Nanobody substitutions against the gamma subunit of dissimilatory sulfite reductase

A tyrosine on one of the target's helices sits amid the binding site, flanked by a pair of strands and a patch of charged side chains. The target is the gamma subunit of a bacterial dissimilatory sulfite reductase, and the binder is a nanobody, with residues numbered sequentially along each chain. Nothing was measured in a lab: the structures are computed, and each effect is judged from the predicted interface.

Target sequence: MAQLEVEGKVFEVDGDGFLTDPAVWNDDVAKLFAKYDGIEDLSEKHWAVVRIIRKNFEEKGNAPMIRTICQETGLKLREIYELFPLGPARGACRVAGLPKPDGCV

Starting nanobody: QVQLVESGGGLVQTGGSLRLSCAASGRIDSRYLMGWFRQAPGKEREFVSSILWNIDFRFYANSVKGRFTISRDNAKNTVYLQMNSLKAEDTAVYYCAAGYREIWSFDPESEYLYWGQGTQVTVSS

Backbone model:
């Protein structure tokens, strides 16, 4: 585990940069983590993906399958990668403040 | 190609402070993650701290949090490590390293492409 400091705020993260305590997450935290991935502004499409991931995590305790994200947003897998260049697991799930997902999403 | 040169090492007493510098050649890609590693005699090299070149995301190993501060000066192509409240266990050769910021895995040394020659820090009682 390591400490991340950004904009005067401090977060505990694992070795891959995922929040260790998902309860500290909010929209401002999402914006900060998105900046690391080069996402300067989260669009409505970005938020649609993040909201589905957070809802699934809050209801089921894990990340949703990529098929679920695509079905619920109407986005194709390629469009998910255009929005989150690091992909659904290392990109979108990290921005959504999840702990590191087990395996591929 | 990036070349990294560390400086600022030396002998210091327990509780003291040192500031390390890492000067880089040429322009640093905005996507670089710049970091510090250290290796004590007979031990494996370990992560200390890192910073993104274009935004102030700073990472610290738990062993140094609250005591060490990483910073950068883009105009001088330099990264600094301010080391306070030094302990005998901080004695090591300190290496500057650089890699691309797409790598969230900031602590495995395998993710860093360029390395300096190292600077010795010795903390004595």
């Amino acid at each position: 585990m390591a400490q991340l400091e950004v904009e005067g705020k401090v977060f505990e993260v694992d070795g891959d940069g995922f929040l260790t305590d998902p309860a500290v997450w909010n929209d401002d935290v999402a914006k900060l983590f998105a900046k690391y991935d080069g996402i300067e502004d989260l669009s409505e499409k970005h938020w649609a993906v993040v909201r589905i991931i957070r809802k699934n995590f809050e209801e089921k305790g894990n990340a949703p399958m990529i098929r679920t994200i695509c079905q619920e947003t109407g986005l194709k897998l390629r469009e998910i990668y255009e929005l989150f260049p690091l992909g659904p697991a290392r990109g979108a799930c990290r921005v959504a403040g999840l702990p590191k997902p087990d395996g591929c999403v | 190609q990036v070349q990294l040169v560390e400086s600022g090492g030396g002998l210091v007493q327990t509780g003291g402070s040192l500031r390390l510098s890492c000067a880089a050649s040429g322009r640093i890609d905005s996507r670089y993650l710049m970091g510090w590693f250290r290796q004590a005699p007979g031990k494996e090299r370990e992560f200390v701290s890192s910073i993104l070149w274009n935004i102030d995301f700073r990472f610290y190993a738990n062993s140094v949090k609250g005591r060490f501060t990483i910073s950068r000066d883009n105009a001088k192509n330099t990264v600094y490590l301010q080391m306070n409240s030094l302990k005998a266990e901080d004695t090591a050769v300190y290496y500057c390293a650089a890699g691309y910021r797409e790598i969230w895995s900031f602590d495995p040394e395998s993710e860093y492409l360029y390395w300096g020659q190292g600077t010795q820090v010795t903390v004595s009682s």

That tyrosine is Tyr36, and the nanobody's CDR2 and CDR3 loops both reach it. Each mutant is compared with the reference, the best design so far, beginning with the starting nanobody. Substitutions are always in the nanobody, and the residues they touch are the target's.

1. What do Arg58 to Ser and Arg101 to Gly do? Arg58, in CDR2, forms a backbone-to-backbone hydrogen bond with Glu5, while Arg101, in CDR3, only grazes Tyr36. Result: The mutant is much less likely to bind, by the model, and is dropped. No reliable pose emerges. The old contacts hardly explain this, since serine could make the same backbone bond.

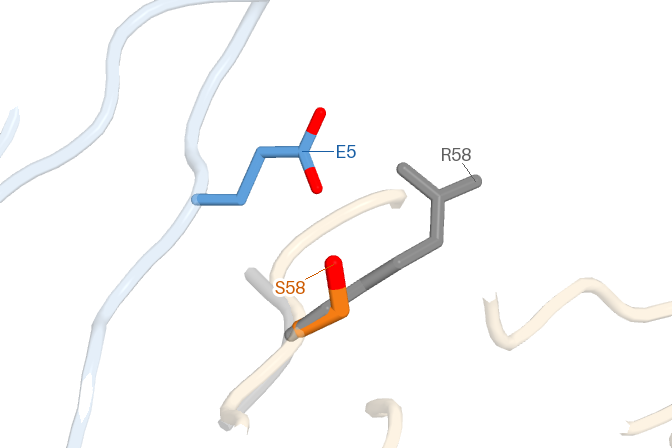
Arg58 to Ser beside target Glu5, with the old side chain gray, the new one orange and the target blue. Only one of the repeated predictions is pictured each time, with dashes for its possible hydrogen bonds; a bond that most other predictions lack is treated as absent in the text.

2. How do Phe57 to Leu and Arg101 to Tyr fare? Phe57, in CDR2, lies against Leu4, Val6, Leu32 and Tyr36, and Arg101 brushes Tyr36. Result: The pair comes out far behind in the prediction and is discarded. The model cannot place it with confidence. Leucine may cover this hydrophobic patch less well than a flat ring, though Tyr101 could share the blame.

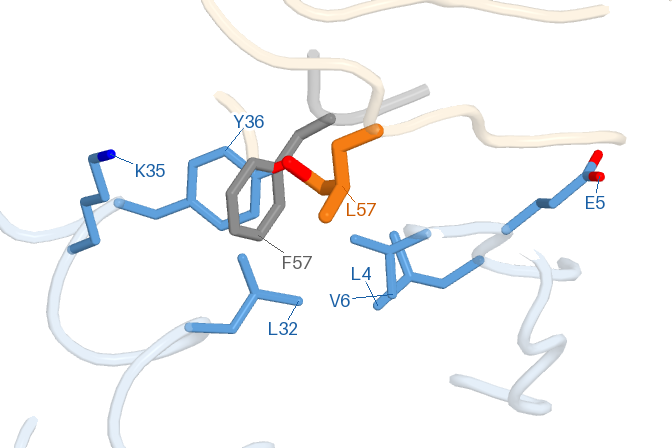
Phe57 to Leu among target Leu4, Val6, Leu32 and Tyr36.

3. What about Phe57 to Ile with Ile103 to Leu? Phe57 covers the hydrophobic patch, and Ile103, in CDR3, hydrogen bonds to Tyr36 through its backbone. Result: This is expected to hurt badly, so the reference stays. There is no dependable pose. Leucine keeps the backbone and nonpolar character of position 103, which makes the missing ring the likelier cause.

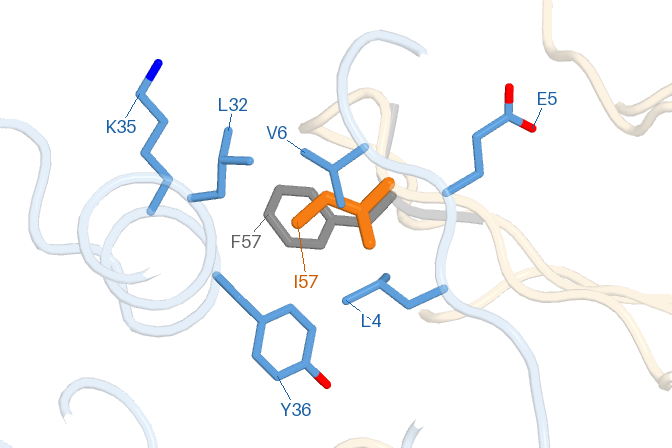
Phe57 to Ile, with target Leu4, Val6, Leu32 and Tyr36.

4. What follows from Leu52 to Ile and Phe57 to Leu? Both CDR2 residues rest on Tyr36, with Phe57 also reaching Leu4, Val6 and Leu32. Result: Predicted binding becomes far less likely, and neither substitution is kept. The model finds no convincing arrangement. Both side chains remain greasy, suggesting that shape matters as well as hydrophobicity.

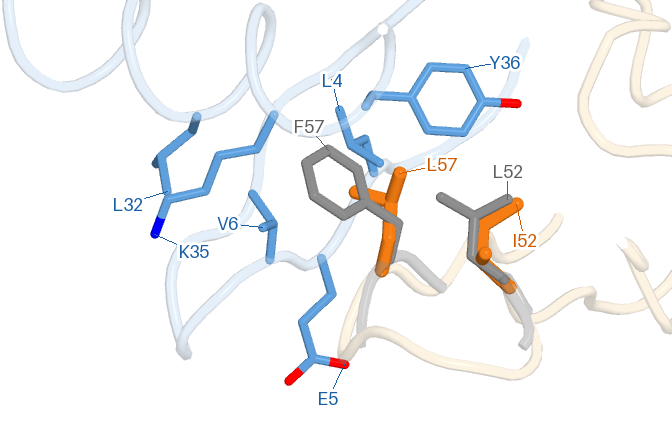
Phe57 to Leu and Leu52 to Ile near target Leu4, Val6, Leu32 and Tyr36.

5. What do Arg58 to Lys and Ile103 to Asp change? The backbone of Arg58 bonds to Glu5, and that of Ile103 to Tyr36. Result: The mutant is more likely to bind, by the model, and becomes the reference. Asp103 forms salt bridges with Arg90 and Arg94. Lys58 keeps the backbone bond and now leans on Glu5, while the nanobody's Arg101 gains a hydrogen bond to the Tyr36 backbone. An acid facing arginines is a plausible source of the gain, although neither substitution is tested alone.

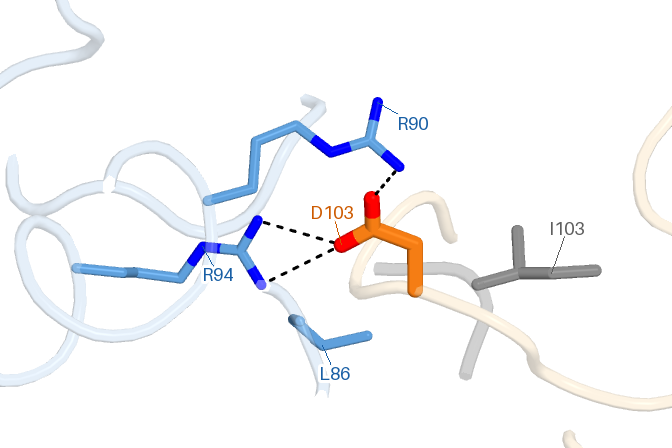
Ile103 to Asp, with target Leu86, Arg90 and Arg94.

6. How do Arg101 to Lys and Trp104 to Arg compare? Arg101 lies against Tyr36 and bonds to its backbone. Trp104, in CDR3, nestles among Leu4, Asp16, Gly17, Phe33, Tyr36 and Arg94 and hydrogen bonds to Asp37. Result: The mutant comes out behind in the prediction and is set aside. Lys101 makes no lasting contact, and Arg104 reaches only Tyr36 and Leu86. The nanobody's Phe106 gains a backbone bond with Gly15, but Lys58 stops leaning on Glu5 and Asp103 loses its bridge to Arg94. Probably a flexible, positive chain cannot replace a broad ring in a pocket bordered by arginine.

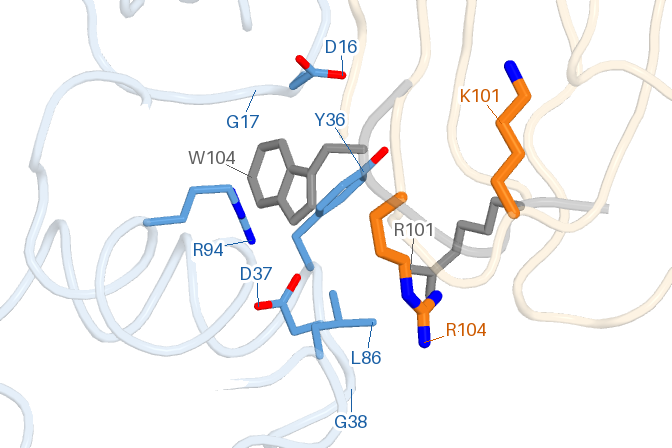
Trp104 to Arg and Arg101 to Lys, with target Tyr36, Asp37, Leu86 and Arg94.

7. What happens with Leu52 to Phe and Phe57 to Asn? Leu52 touches Tyr36, and Phe57 now contacts Lys35 as well as its hydrophobic patch. Result: The pair is expected to hurt severely and is dropped. No trustworthy pose is found. A small polar amide seems a poor match for that patch, and a ring added at position 52 does not rescue the design.

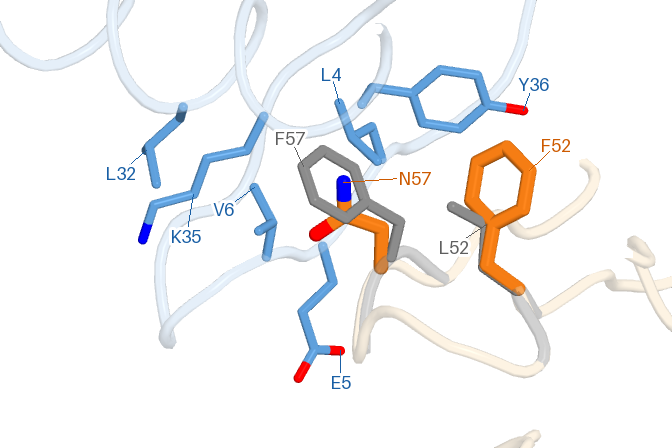
Phe57 to Asn and Leu52 to Phe, laid onto the earlier design's pose, with target Leu4, Val6, Leu32 and Tyr36.

8. And Leu52 to Ile with Phe57 to Val? Both old residues press on Tyr36, and Phe57 spans the gap from strand to helix. Result: The mutant falls far behind in the prediction, leaving the reference unchanged. Its placement is uncertain. Valine is presumably too short to cross that gap, though Ile52 may contribute.

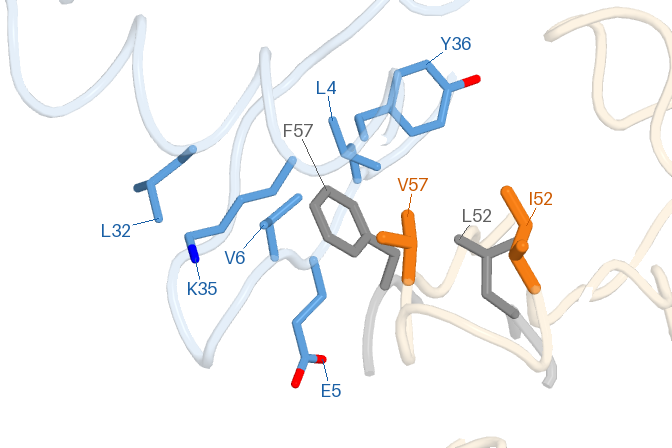
Phe57 to Val and Leu52 to Ile beside target Leu4, Val6, Leu32 and Tyr36.

9. What is the effect of Leu52 to Phe and Arg101 to Ile? Both old residues meet Tyr36, Arg101 also bonding to its backbone. Result: By the model, binding is much less likely, and the mutant is discarded. Phe52 still meets Tyr36, but Ile101 has no stable contact. Asp103 moves against Arg90 and loses its Arg94 bridge, while the nanobody's Lys58 and Asn62 no longer rest on Glu5 and Met1, respectively. Isoleucine's side chain cannot donate a hydrogen bond, which may loosen CDR3, and the bulkier Phe52 may shift CDR2.

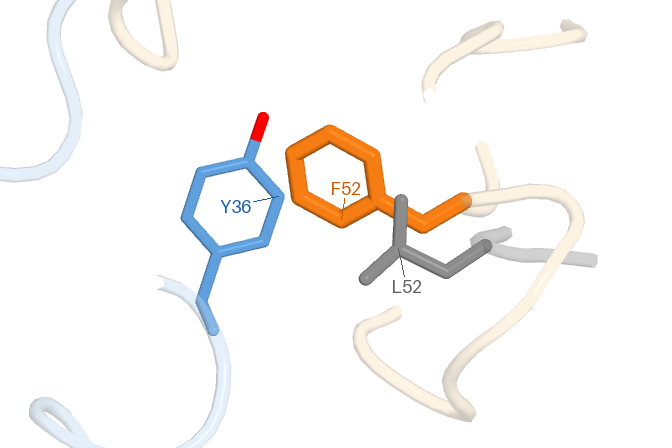
Leu52 to Phe next to target Tyr36.

10. What do Asp56 to Asn and Ser105 to Arg do? Asp56, in CDR2, skims Glu5 and Val6, and Ser105, in CDR3, skims Gly15 and Asp16. Result: The mutant comes out about level in the prediction, and the reference stays. Asn56 remains marginal, while Arg105 sits near the like-charged Arg90. Both positions probably lie too far out on the rim to matter much.

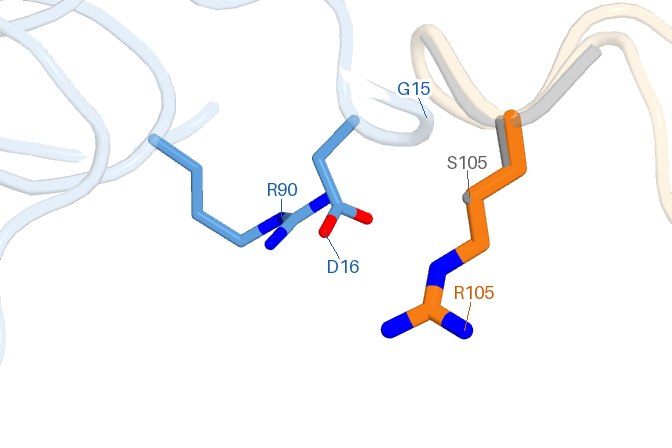
Ser105 to Arg, with target Gly15, Asp16 and Arg90.

11. How do Leu52 to Tyr and Arg101 to Lys fare? Leu52 and Arg101 both contact Tyr36, the arginine through a hydrogen bond too. Result: A large loss is predicted, so neither is carried forward. The model settles on no firm pose. Lysine preserves the charge, so crowding by the larger Tyr52 is a reasonable, unproven explanation.

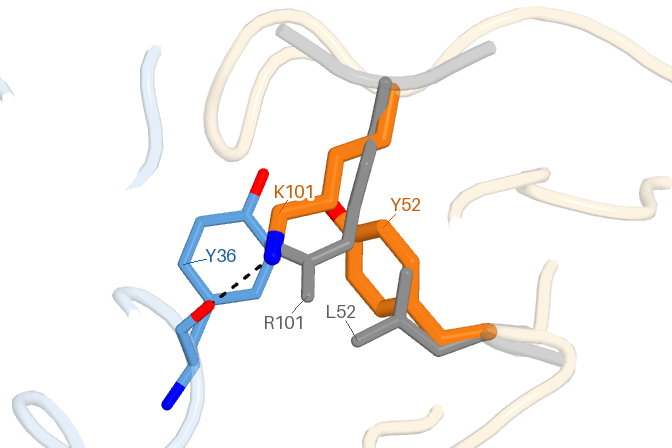
Leu52 to Tyr and Arg101 to Lys around target Tyr36.

12. What about Leu52 to Met with Arg101 to Trp? Leu52 meets Tyr36 from CDR2, and Arg101 bonds to its backbone from CDR3. Result: The mutant is far less likely to bind, by the model, and is dropped. Both new residues touch Tyr36, Trp101 hydrogen bonding through its own backbone, and the nanobody's Ile55 joins them. However, Phe59 loses Tyr36 and Phe57 loses Lys35. The new side chains may disturb the seating of these CDR2 rings.

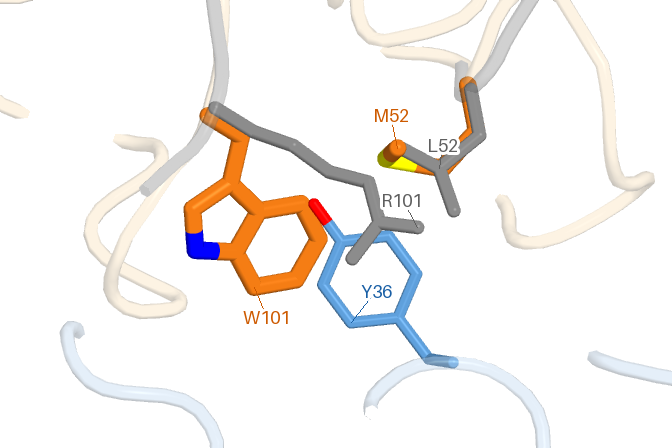
Arg101 to Trp and Leu52 to Met beside target Tyr36.

13. What follows from Phe57 to Val and Trp104 to Gln? Phe57 covers the hydrophobic patch, while Trp104 fills the pocket by Phe33 and bonds to Asp37. Result: The pair is expected to hurt greatly and is not kept. No credible pose remains. Removing a ring from each loop probably sacrifices too much buried surface.

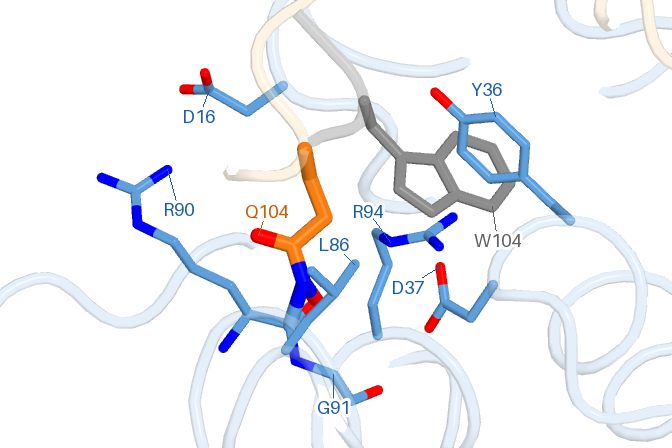
Trp104 to Gln, with target Asp16, Tyr36, Asp37 and Arg94.

14. What do Arg101 to Lys and Glu102 to Asp change? Arg101 holds the Tyr36 backbone, and its CDR3 neighbor Glu102 just reaches Leu86. Result: The mutant comes out ahead in the prediction and becomes the reference. Lys101 keeps arginine's contacts, Asp102 makes no steady contact, and the nanobody's Ile55 settles against Lys35. These small shifts do not clearly explain the gain. Since Lys101 also appears in mutants 6 and 11, their losses more likely stem from the accompanying substitutions.

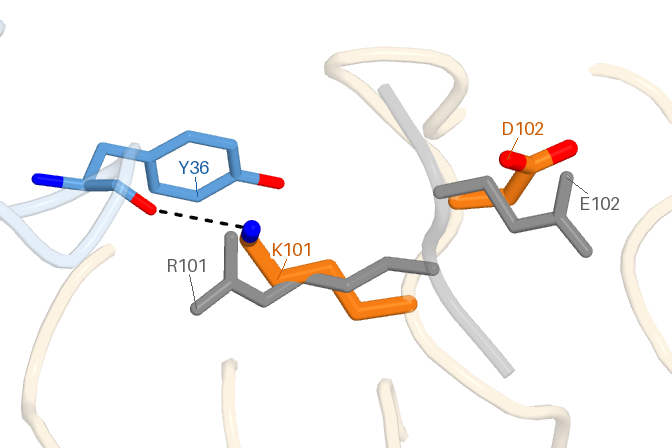
Arg101 to Lys and Glu102 to Asp near target Tyr36.

15. How do Lys101 to Tyr and Asp103 to Glu compare? Lys101 bonds to the Tyr36 backbone, while Asp103 touches Leu86 and pairs with Arg90 and Arg94. Result: Binding is far less likely, by the model, and the reference stands. The pose is unresolved. Tyrosine may fit poorly where lysine bonded, or the longer glutamate may misplace its charge.

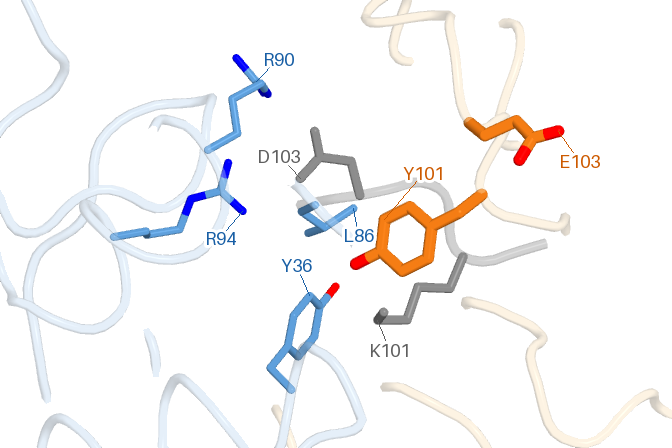
Asp103 to Glu and Lys101 to Tyr, laid onto the earlier design's pose, with target Tyr36, Leu86, Arg90 and Arg94.

16. What happens with Leu52 to Pro and Ile55 to Leu? In CDR2, Leu52 rests on Tyr36 and Ile55 on Lys35. Result: The pair is expected to help and becomes the reference. Pro52 stays on Tyr36 and Leu55 moves onto it, while Lys58 no longer leans on Glu5. Compact, rigid proline may steady the loop and leave room for leucine, but their contributions cannot be separated.

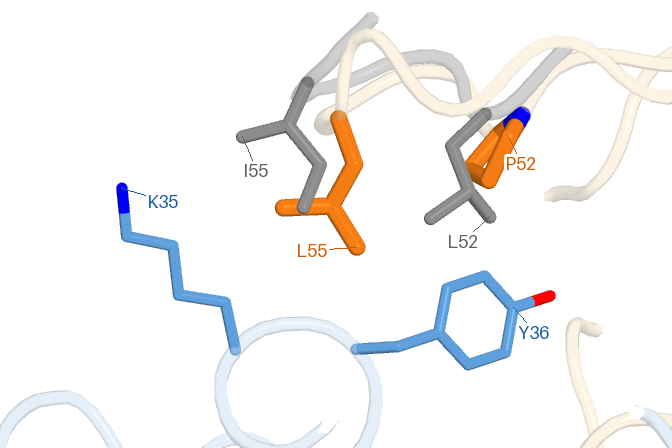
Ile55 to Leu and Leu52 to Pro, with target Lys35 and Tyr36.

Mutant 16 is the best design overall, far ahead of the start in the prediction and with a confidently modelled interface. It carries Pro52, Leu55, Lys58, Lys101, Asp102 and Asp103.

Final nanobody: QVQLVESGGGLVQTGGSLRLSCAASGRIDSRYLMGWFRQAPGKEREFVSSIPWNLDFKFYANSVKGRFTISRDNAKNTVYLQMNSLKAEDTAVYYCAAGYKDDWSFDPESEYLYWGQGTQVTVSS

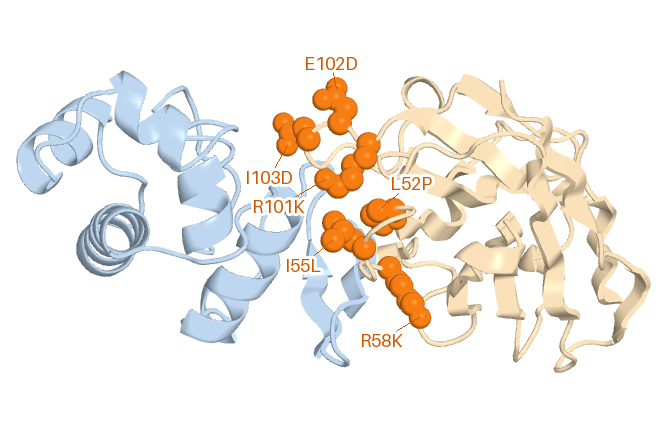
The whole final complex, with the target pale blue, the nanobody pale orange and side chains that differ from the start as orange spheres.

What does this target want? The predictions favor a binder that surrounds the target's Tyr36, using compact nonpolar residues at 52 and 55, phenylalanines at 57 and 59, and a long, positive hydrogen bond donor at 101. Phe57 also covers the target's Leu4, Val6 and Leu32. Tryptophan at 104 fills the pocket by Phe33 and bonds to Asp37, and aspartate at 103 answers Arg90 and Arg94. Along the target's strands, the backbones of binder residues 58 and 60 pair with Glu5 and Gln3, Lys65 bridges to Glu12, and Phe106 covers Ala2, Val13 and Gly15, although 59, 60, 65 and 106 are never varied.

The predictions argue against giving up the rings at 57 and 104, placing an aromatic residue at 52, or putting glycine, isoleucine or an aromatic residue at 101. Because every substitution comes paired with another, these cautions rest on recurring patterns rather than isolated effects.